The site on HTH-type transcriptional repressor of iron proteins A, from Burkholderiales, posed a problem of mixed chemistry. An extended segment near the N-terminus offered backbone hydrogen-bonding groups among small and nonpolar side chains, while the adjoining helices set leucines and alanines among charged residues. A 64-residue minibinder had to suit both surfaces. All structures and binding outcomes here were computed, and none came from measurement.

Target sequence: MPLGVALPQDKRLRTLCEAVLDDPTRHDTLADWSRDVGASERTVARLFRQDLGTSFVQWRQQVLLARALSLAARGTPMGQIASELGYASPSAFSAMVRRSVGAPPSRFFASA

Starting binder sequence: SRKLKIRIVWDKKKGKSDIYVDGKHAQTRTGIAVFIAPDGELIYPDRDSDKDIEIKEVEVEVAQ

The predicted pose of the binder on its target:
């Protein structure tokens, strides 16, 4: 089950993406992430489409999914994973997993 | 457990990465592909190299 994301060639956008990879929950919005690297949200959104062919929201969702699977591989229960990744409930996290992998979370995560 | 062989080929001039799993082409992505291993390790080609093509190969273990 190869999961991953892509990093852009643009150095400022790459710095933003690496910061998200390091701590995807530091900010909730692209506007806040863009401010950290001194760029407008509009410019960063365009660069995401241009350099990566996707949106920030979809890109970050893949980062969160990969972190969730890493935590699961270490035995972290699904409820704790959802909480640590900033989801309001285990149900919200489960919905993201189903949309992302097309399978029930129970295939990958232990119950809390 | 079972091992998967992951190969990532970063083509700087095309701006694209190709990902191979056990020798079979799996994906093409725009940008430098980062594979996130089950243990959380980030695996990707050297993104700061001057070379036109960078390749990263790794074996990872997965549950059987």

In the starting model, the binder's fourth strand paired with the target's extended segment, with backbone hydrogen bonds from binder Ile32, Val34 and Ile36 to target Leu7, Val5 and Leu3. The following turn met target Arg67, Ser70 and Arg74, and a later loop formed salt bridges with target Arg14 and Glu18. This design was the first running best. Below, residues belong to the binder unless marked as the target's.

Predicted affinity following I32R+F35I, with the running best as reference, was maintained. Arg32 kept the backbone hydrogen bond to target Leu7 but gave up the isoleucine's packing against it, while Ile35 rested on target Pro2 as the phenylalanine had. Arg47 and Asp48 lost their packing and salt bridge, respectively, with target Arg14. The surviving strand pairing may explain the tolerance. Neither substitution was kept.

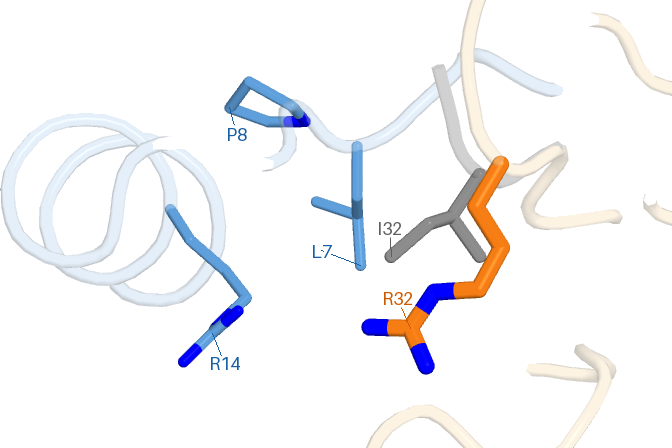
I32R is shown with target Leu7, Pro8 and Arg14, with the old side chain in gray, the new one in orange and target residues in blue. Each close-up shows one of several predicted models, with close polar atoms joined by dashes; some don't hold up in repeat predictions, and the text doesn't count them.

For modelled binding to the target, K51V was neutral. Neither lysine nor valine made a lasting target contact from this loop position. Elsewhere, Pro38 gained packing against target Ala73 and Ile36 lost its backbone hydrogen bond to target Leu3. Lys51 stayed.

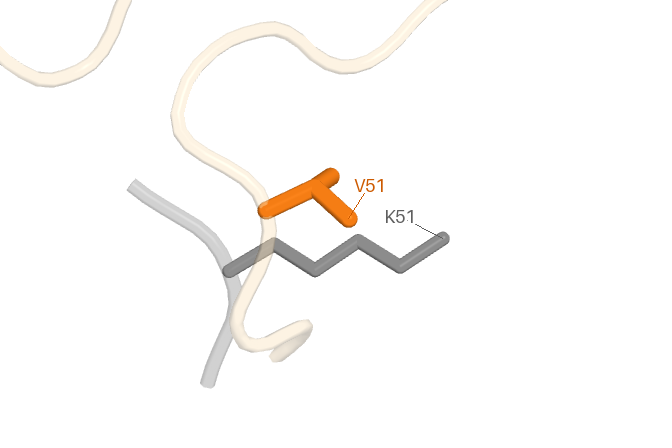
K51V is shown with no target residue near enough to be drawn.

The effect of V34G+D39F on predicted binding was detrimental. Val34 had paired with target Val5 and packed against target Val5 and Leu7, and the Asp39 backbone had bonded to target Arg74. The variant could not be placed reliably on the target, so its contacts were unknown. Glycine could have removed packing and loosened the strand, but this step did not separate the substitutions, and both were dropped.

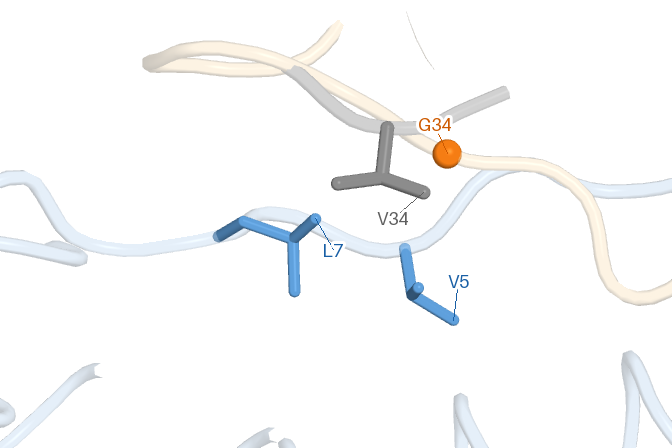
V34G is shown with target Val5 and Leu7.

R47E was checked in silico and looked like a wash. Arg47 had formed a salt bridge with target Glu18 while lying against the like-charged target Arg14. Glu47 bridged to that arginine instead, but Asp48 lost its own bridge to it, and Ile36 lost its bond to target Leu3. Exchanging ion pairs apparently brought no net gain, and the starting design remained the running best.

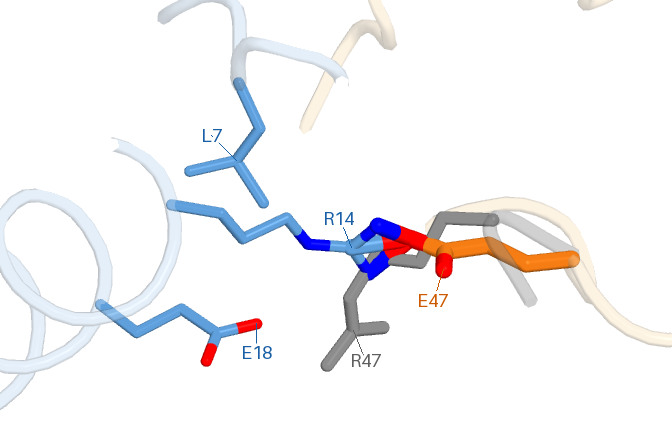
R47E is shown with target Leu7, Arg14 and Glu18.

Next R29L was examined, and predicted binding was greatly enhanced by it. Arg29 had hydrogen-bonded to the backbone of target Gly4, whereas leucine packed against target Gly4 and Val5. Gln27 now bonded to the backbone of target Leu3 and Gly4, and Ile36 leaned on target Arg67. Lost were the bonds from Ile36 to target Leu3 and from Pro38 to target Ser70, along with Leu42's packing on target Leu21. Leucine plausibly gave the segment a nonpolar cover while glutamine satisfied its polar backbone. R29L was carried forward.

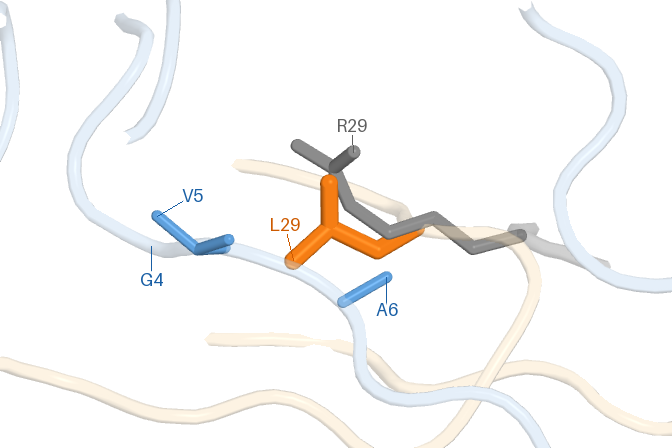
R29L is shown with target Gly4, Val5 and Ala6.

Computed affinity following V34R fell sharply relative to the new running best. Val34 had bonded to the backbone of target Val5 and packed against target Leu7, and with arginine no dependable bound arrangement emerged. A long, charged side chain probably fitted poorly in this nonpolar spot. Together with the earlier glycine variant, this suggested a need for a compact hydrophobic residue, and Val34 was retained.

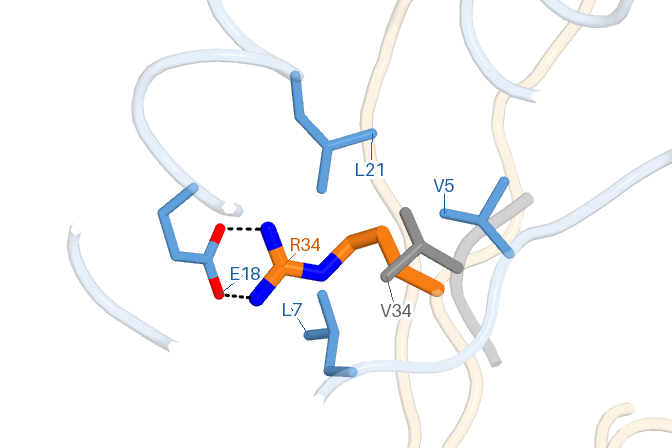
V34R is shown with target Val5, Leu7, Glu18 and Leu21.

For predicted binding, R2K+Q27V was detrimental. Binder position 2 had no persistent target contact with either side chain. Gln27 had lain against target Met1 and Pro2 and bonded to the backbone of target Leu3 and Gly4, and valine did none of this. New packing of Leu29 on target Ala6, and backbone bonds from Pro38 and Gly40 to target Ser70 and Arg67, evidently did not compensate. The pair was set aside.

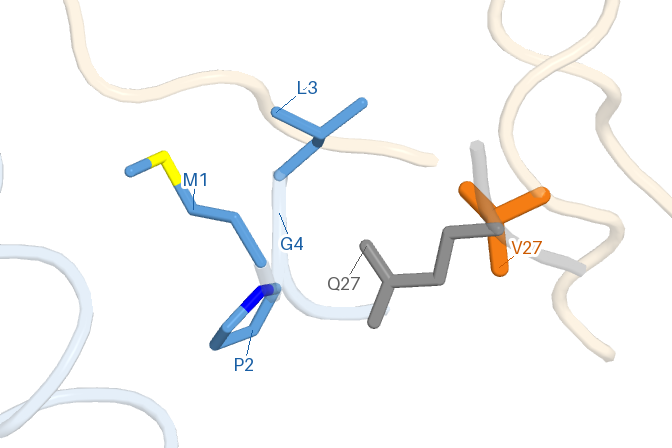
Q27V is shown with target Met1, Pro2, Leu3 and Gly4.

The effect of Q27V alone on computed binding was detrimental. The same contacts with the target's first residues disappeared, and the decline did not require R2K. Valine is shorter than glutamine and has no amide, so the likely cause was the loss of both reach and hydrogen bonding. Gln27 stayed.

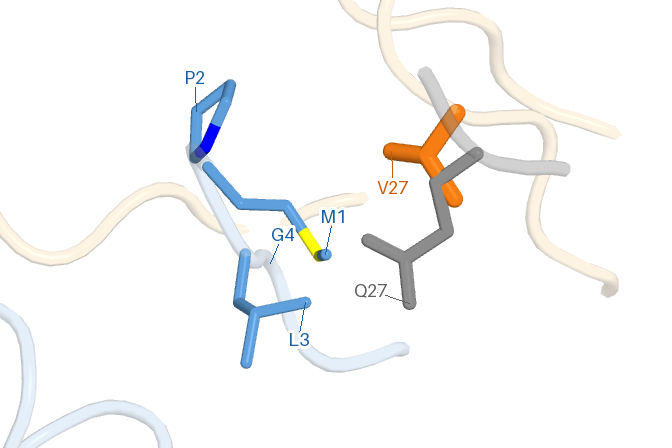
Q27V, as a single substitution, is shown with target Met1, Pro2, Leu3 and Gly4.

I19M+G31I, checked in silico, looked like a downgrade. Met19 packed against target Leu3 and Gly4, which isoleucine had only grazed. Gly31 had lightly brushed target Ala6, Leu7 and Leu52, whereas Ile31 lay against target Gln9. Leu42 regained target Leu21, but Gln27 lost its packing on target Pro2, as did Thr30 on target Leu52. A branched residue replacing a loop glycine may have shifted its neighbors, though neither substitution was isolated. The running best was unchanged.

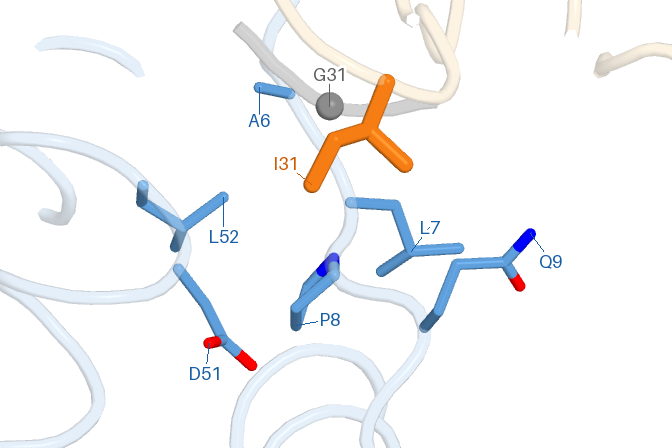
G31I is shown with target Ala6, Leu7, Pro8, Gln9, Asp51 and Leu52.

When V62L was examined, modelled binding was essentially unaffected. Val62, in the sixth strand, had packed against target Ala73, while leucine only skimmed target Ala73 and Ala112. Close packing here seemed to matter little, and valine was left in place.

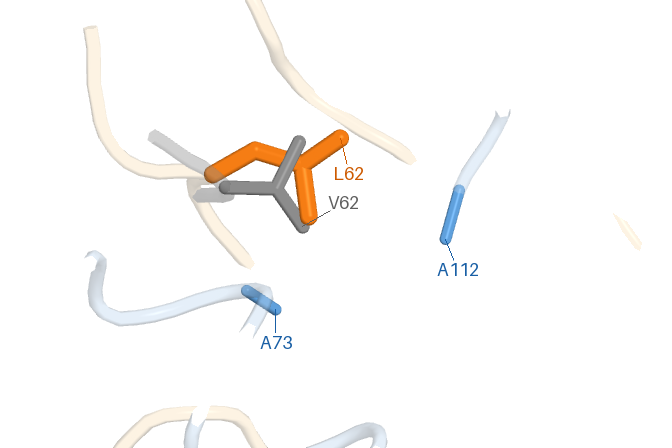
V62L is shown with target Ala73 and Ala112.

Predicted affinity following I19M+T30P increased over the running best. Met19 turned a glancing approach to target Leu3 and Gly4 into packing against both and against target Pro2. Pro30 kept the threonine's contact with target Leu52 and added target Ala6. Hydrogen bonds also appeared from Trp10 to target Gln9 and from the Gly40 backbone to target Arg67, and Tyr44 settled against target Leu7. Broader nonpolar coverage was a plausible cause, but I19M had also been part of a losing pair and could not take the credit alone. Both substitutions were carried forward.

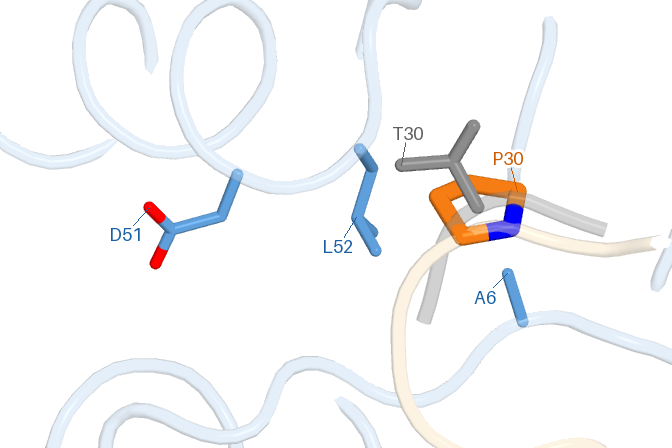
T30P is shown with target Ala6, Asp51 and Leu52.

For computed binding, M19I+I32N was strongly detrimental. Ile19 withdrew from target Pro2 and Leu3 and hardly reached target Gly4. Asn32 preserved the backbone bond to target Leu7 but not the packing. Trp10 also lost its hold on target Gln9, and Pro30 its contact with target Leu52. Each substitution thinned the nonpolar cover on the extended segment, so either could have contributed. Neither was adopted.

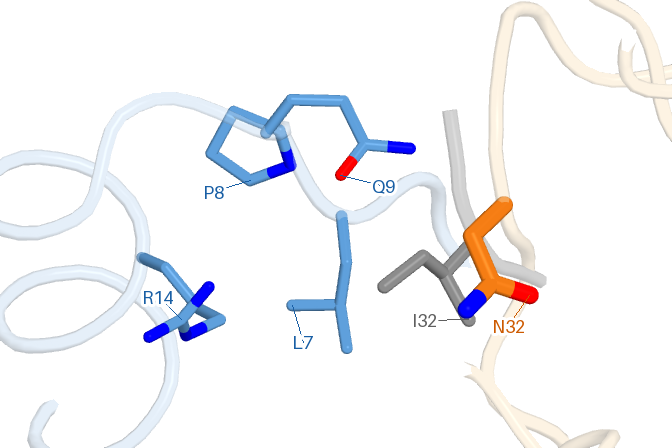
I32N is shown with target Leu7, Pro8, Gln9 and Arg14.

The effect of L42P on predicted binding was severely detrimental. Leu42 had packed against target Leu21, and proline found no stable partner. Backbone bonds formed to target Leu3, Ser70 and Arg74, but Trp10 lost its bond to target Gln9, and Met19 and Ile36 lost packing on target Gly4 and Arg67, respectively. Because the target Leu21 contact had also vanished in the favorable R29L step, distortion of the fifth strand by proline, which lacks an amide hydrogen, seemed the likelier cause. Leu42 was retained.

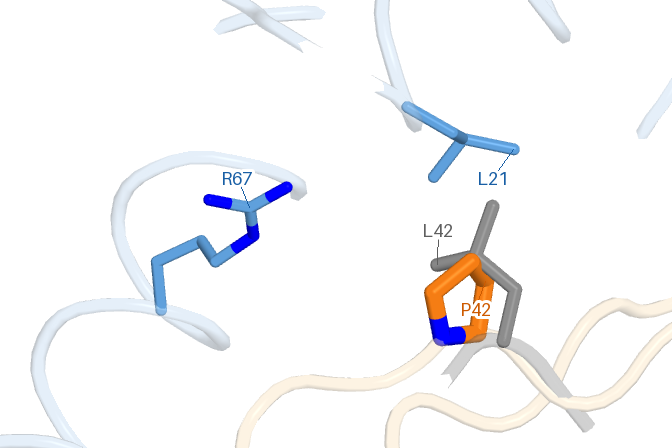
L42P is shown with target Leu21 and Arg67.

An in silico check of R47P pointed to an upgrade. Proline gave up the arginine's salt bridge to target Glu18 but still packed against target Arg14, with which Asp48 now formed a salt bridge. Trp10 lost its hydrogen bond to target Gln9. Removing positive charge was probably not the whole explanation, since glutamate had been neutral in the starting design. Proline may also have steadied the loop and positioned Asp48. R47P joined the running best.

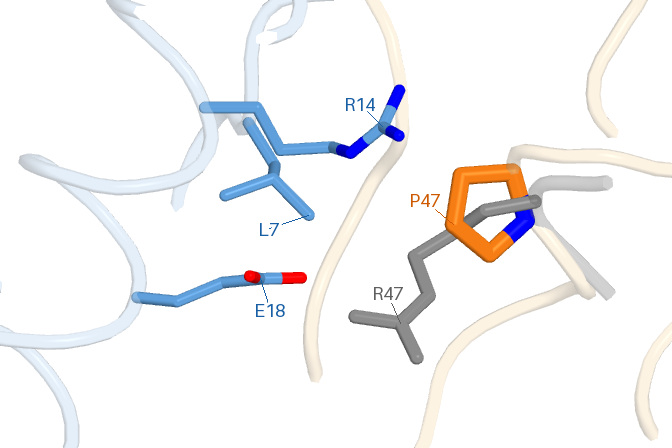
R47P is shown with target Leu7, Arg14 and Glu18.

This step examined A63S, and predicted binding was about the same with it. Serine kept the backbone hydrogen bond to target Ala73 and lost the alanine's packing against target Arg74. That small contact near the binder's C-terminus appeared dispensable, and the substitution was not taken up.

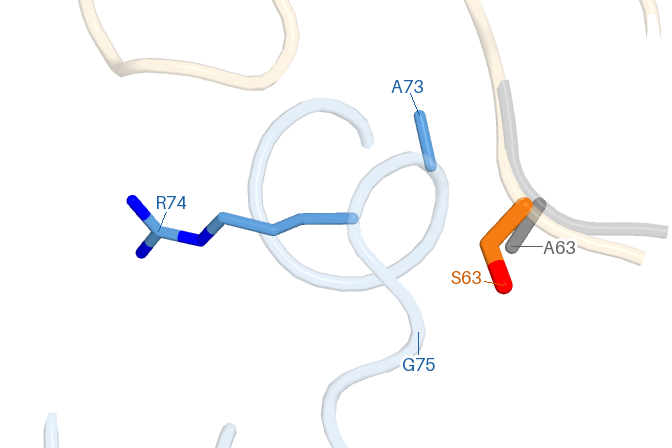
A63S is shown with target Ala73, Arg74 and Gly75.

Modelled affinity following I32N alone dropped far below that of the running best. Ile32 had both bonded to and packed against target Leu7, but asparagine scarcely reached it, and Pro38 lost its packing on target Arg74. Arginine had been tolerated here without the packing, albeit alongside F35I in the starting design. Asparagine's short polar side chain and weak preference for strands may therefore have mattered beyond the lost contact. Ile32 stayed.

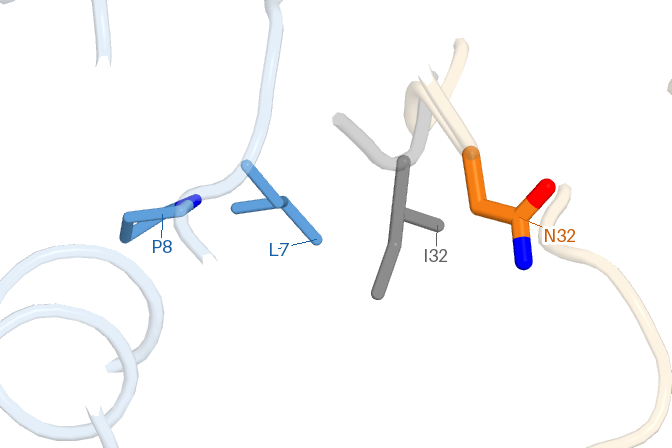
I32N is shown with target Leu7 and Pro8.

For predicted binding, P38W was highly detrimental. Pro38 had rested against target Ala73 and Arg74. Tryptophan kept the former contact and added a backbone bond to target Ser70, and Ala63 gained packing on target Ala73. However, Ile6, Met19 and Val21 all lost target Pro2. The bulky ring may have displaced the target's N-terminus from this hydrophobic cluster. Pro38 was retained.

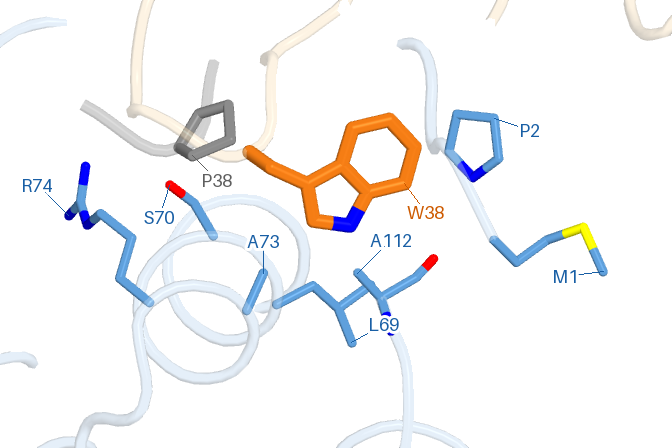
P38W is shown with target Met1, Pro2, Leu69, Ser70, Ala73, Arg74 and Ala112.

The effect of W10H on computed binding was neutral. Histidine packed against target Gln9 as tryptophan had, while Leu29 gained contact with target Ala6 and Ile32 with target Gln9. A smaller ring seemed sufficient but offered no advantage, so Trp10 remained.

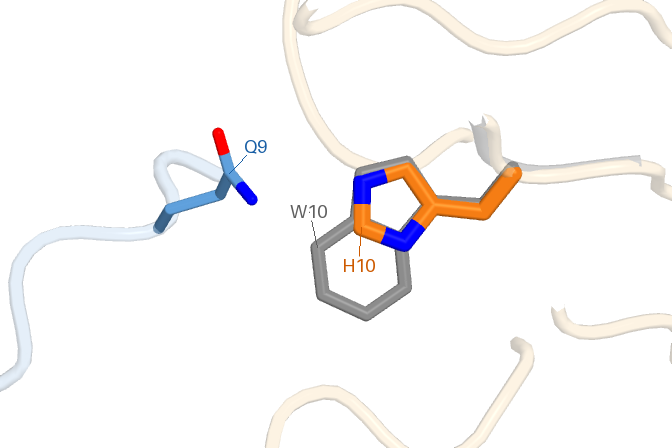
W10H is shown with target Gln9.

The best design overall carried I19M+R29L+T30P+R47P. It ranked far above the start in predicted binding, and its interface was modelled with confidence.

Final binder sequence: SRKLKIRIVWDKKKGKSDMYVDGKHAQTLPGIAVFIAPDGELIYPDPDSDKDIEIKEVEVEVAQ

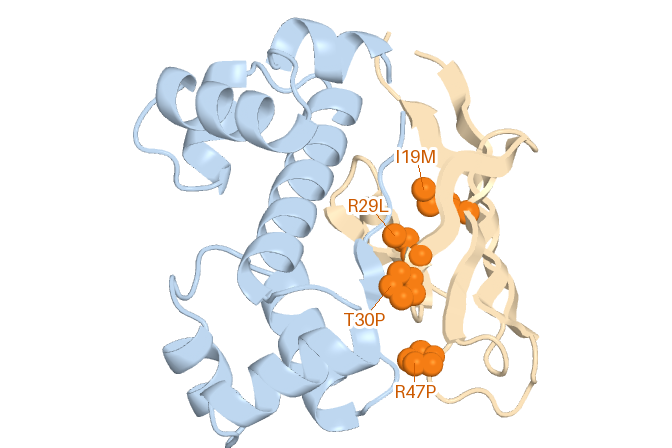
The whole final complex is shown with the target in pale blue, the binder in pale orange and the side chains that differ from the start as orange spheres.

The predictions favored a binder that paired a strand with target Val5 and Leu7 and surrounded the extended segment with nonpolar side chains. The pairing was best served by a compact hydrophobic residue at binder position 34 and a strand-compatible one, such as isoleucine, at 32. Around it, the models preferred Leu29 over target Gly4 and Val5, the Gln27 amide on the target backbone, and Met19 together with Pro30 for coverage from target Pro2 to target Ala6 and Leu52. On the helices, they favored a small Pro38 against target Ala73 and Arg74, Leu42 beside target Leu21, and an uncharged Pro47 next to acidic Asp48 at target Arg14. The substitutions tried at positions 10, 51, 62 and 63 made little difference. The changes to avoid, by these predictions, were arginine at 34, asparagine at 32, valine at 27, a bulky ring at 38 and proline within the strand at 42, with glycine at 34 and isoleucine at 31 suspect from paired substitutions only.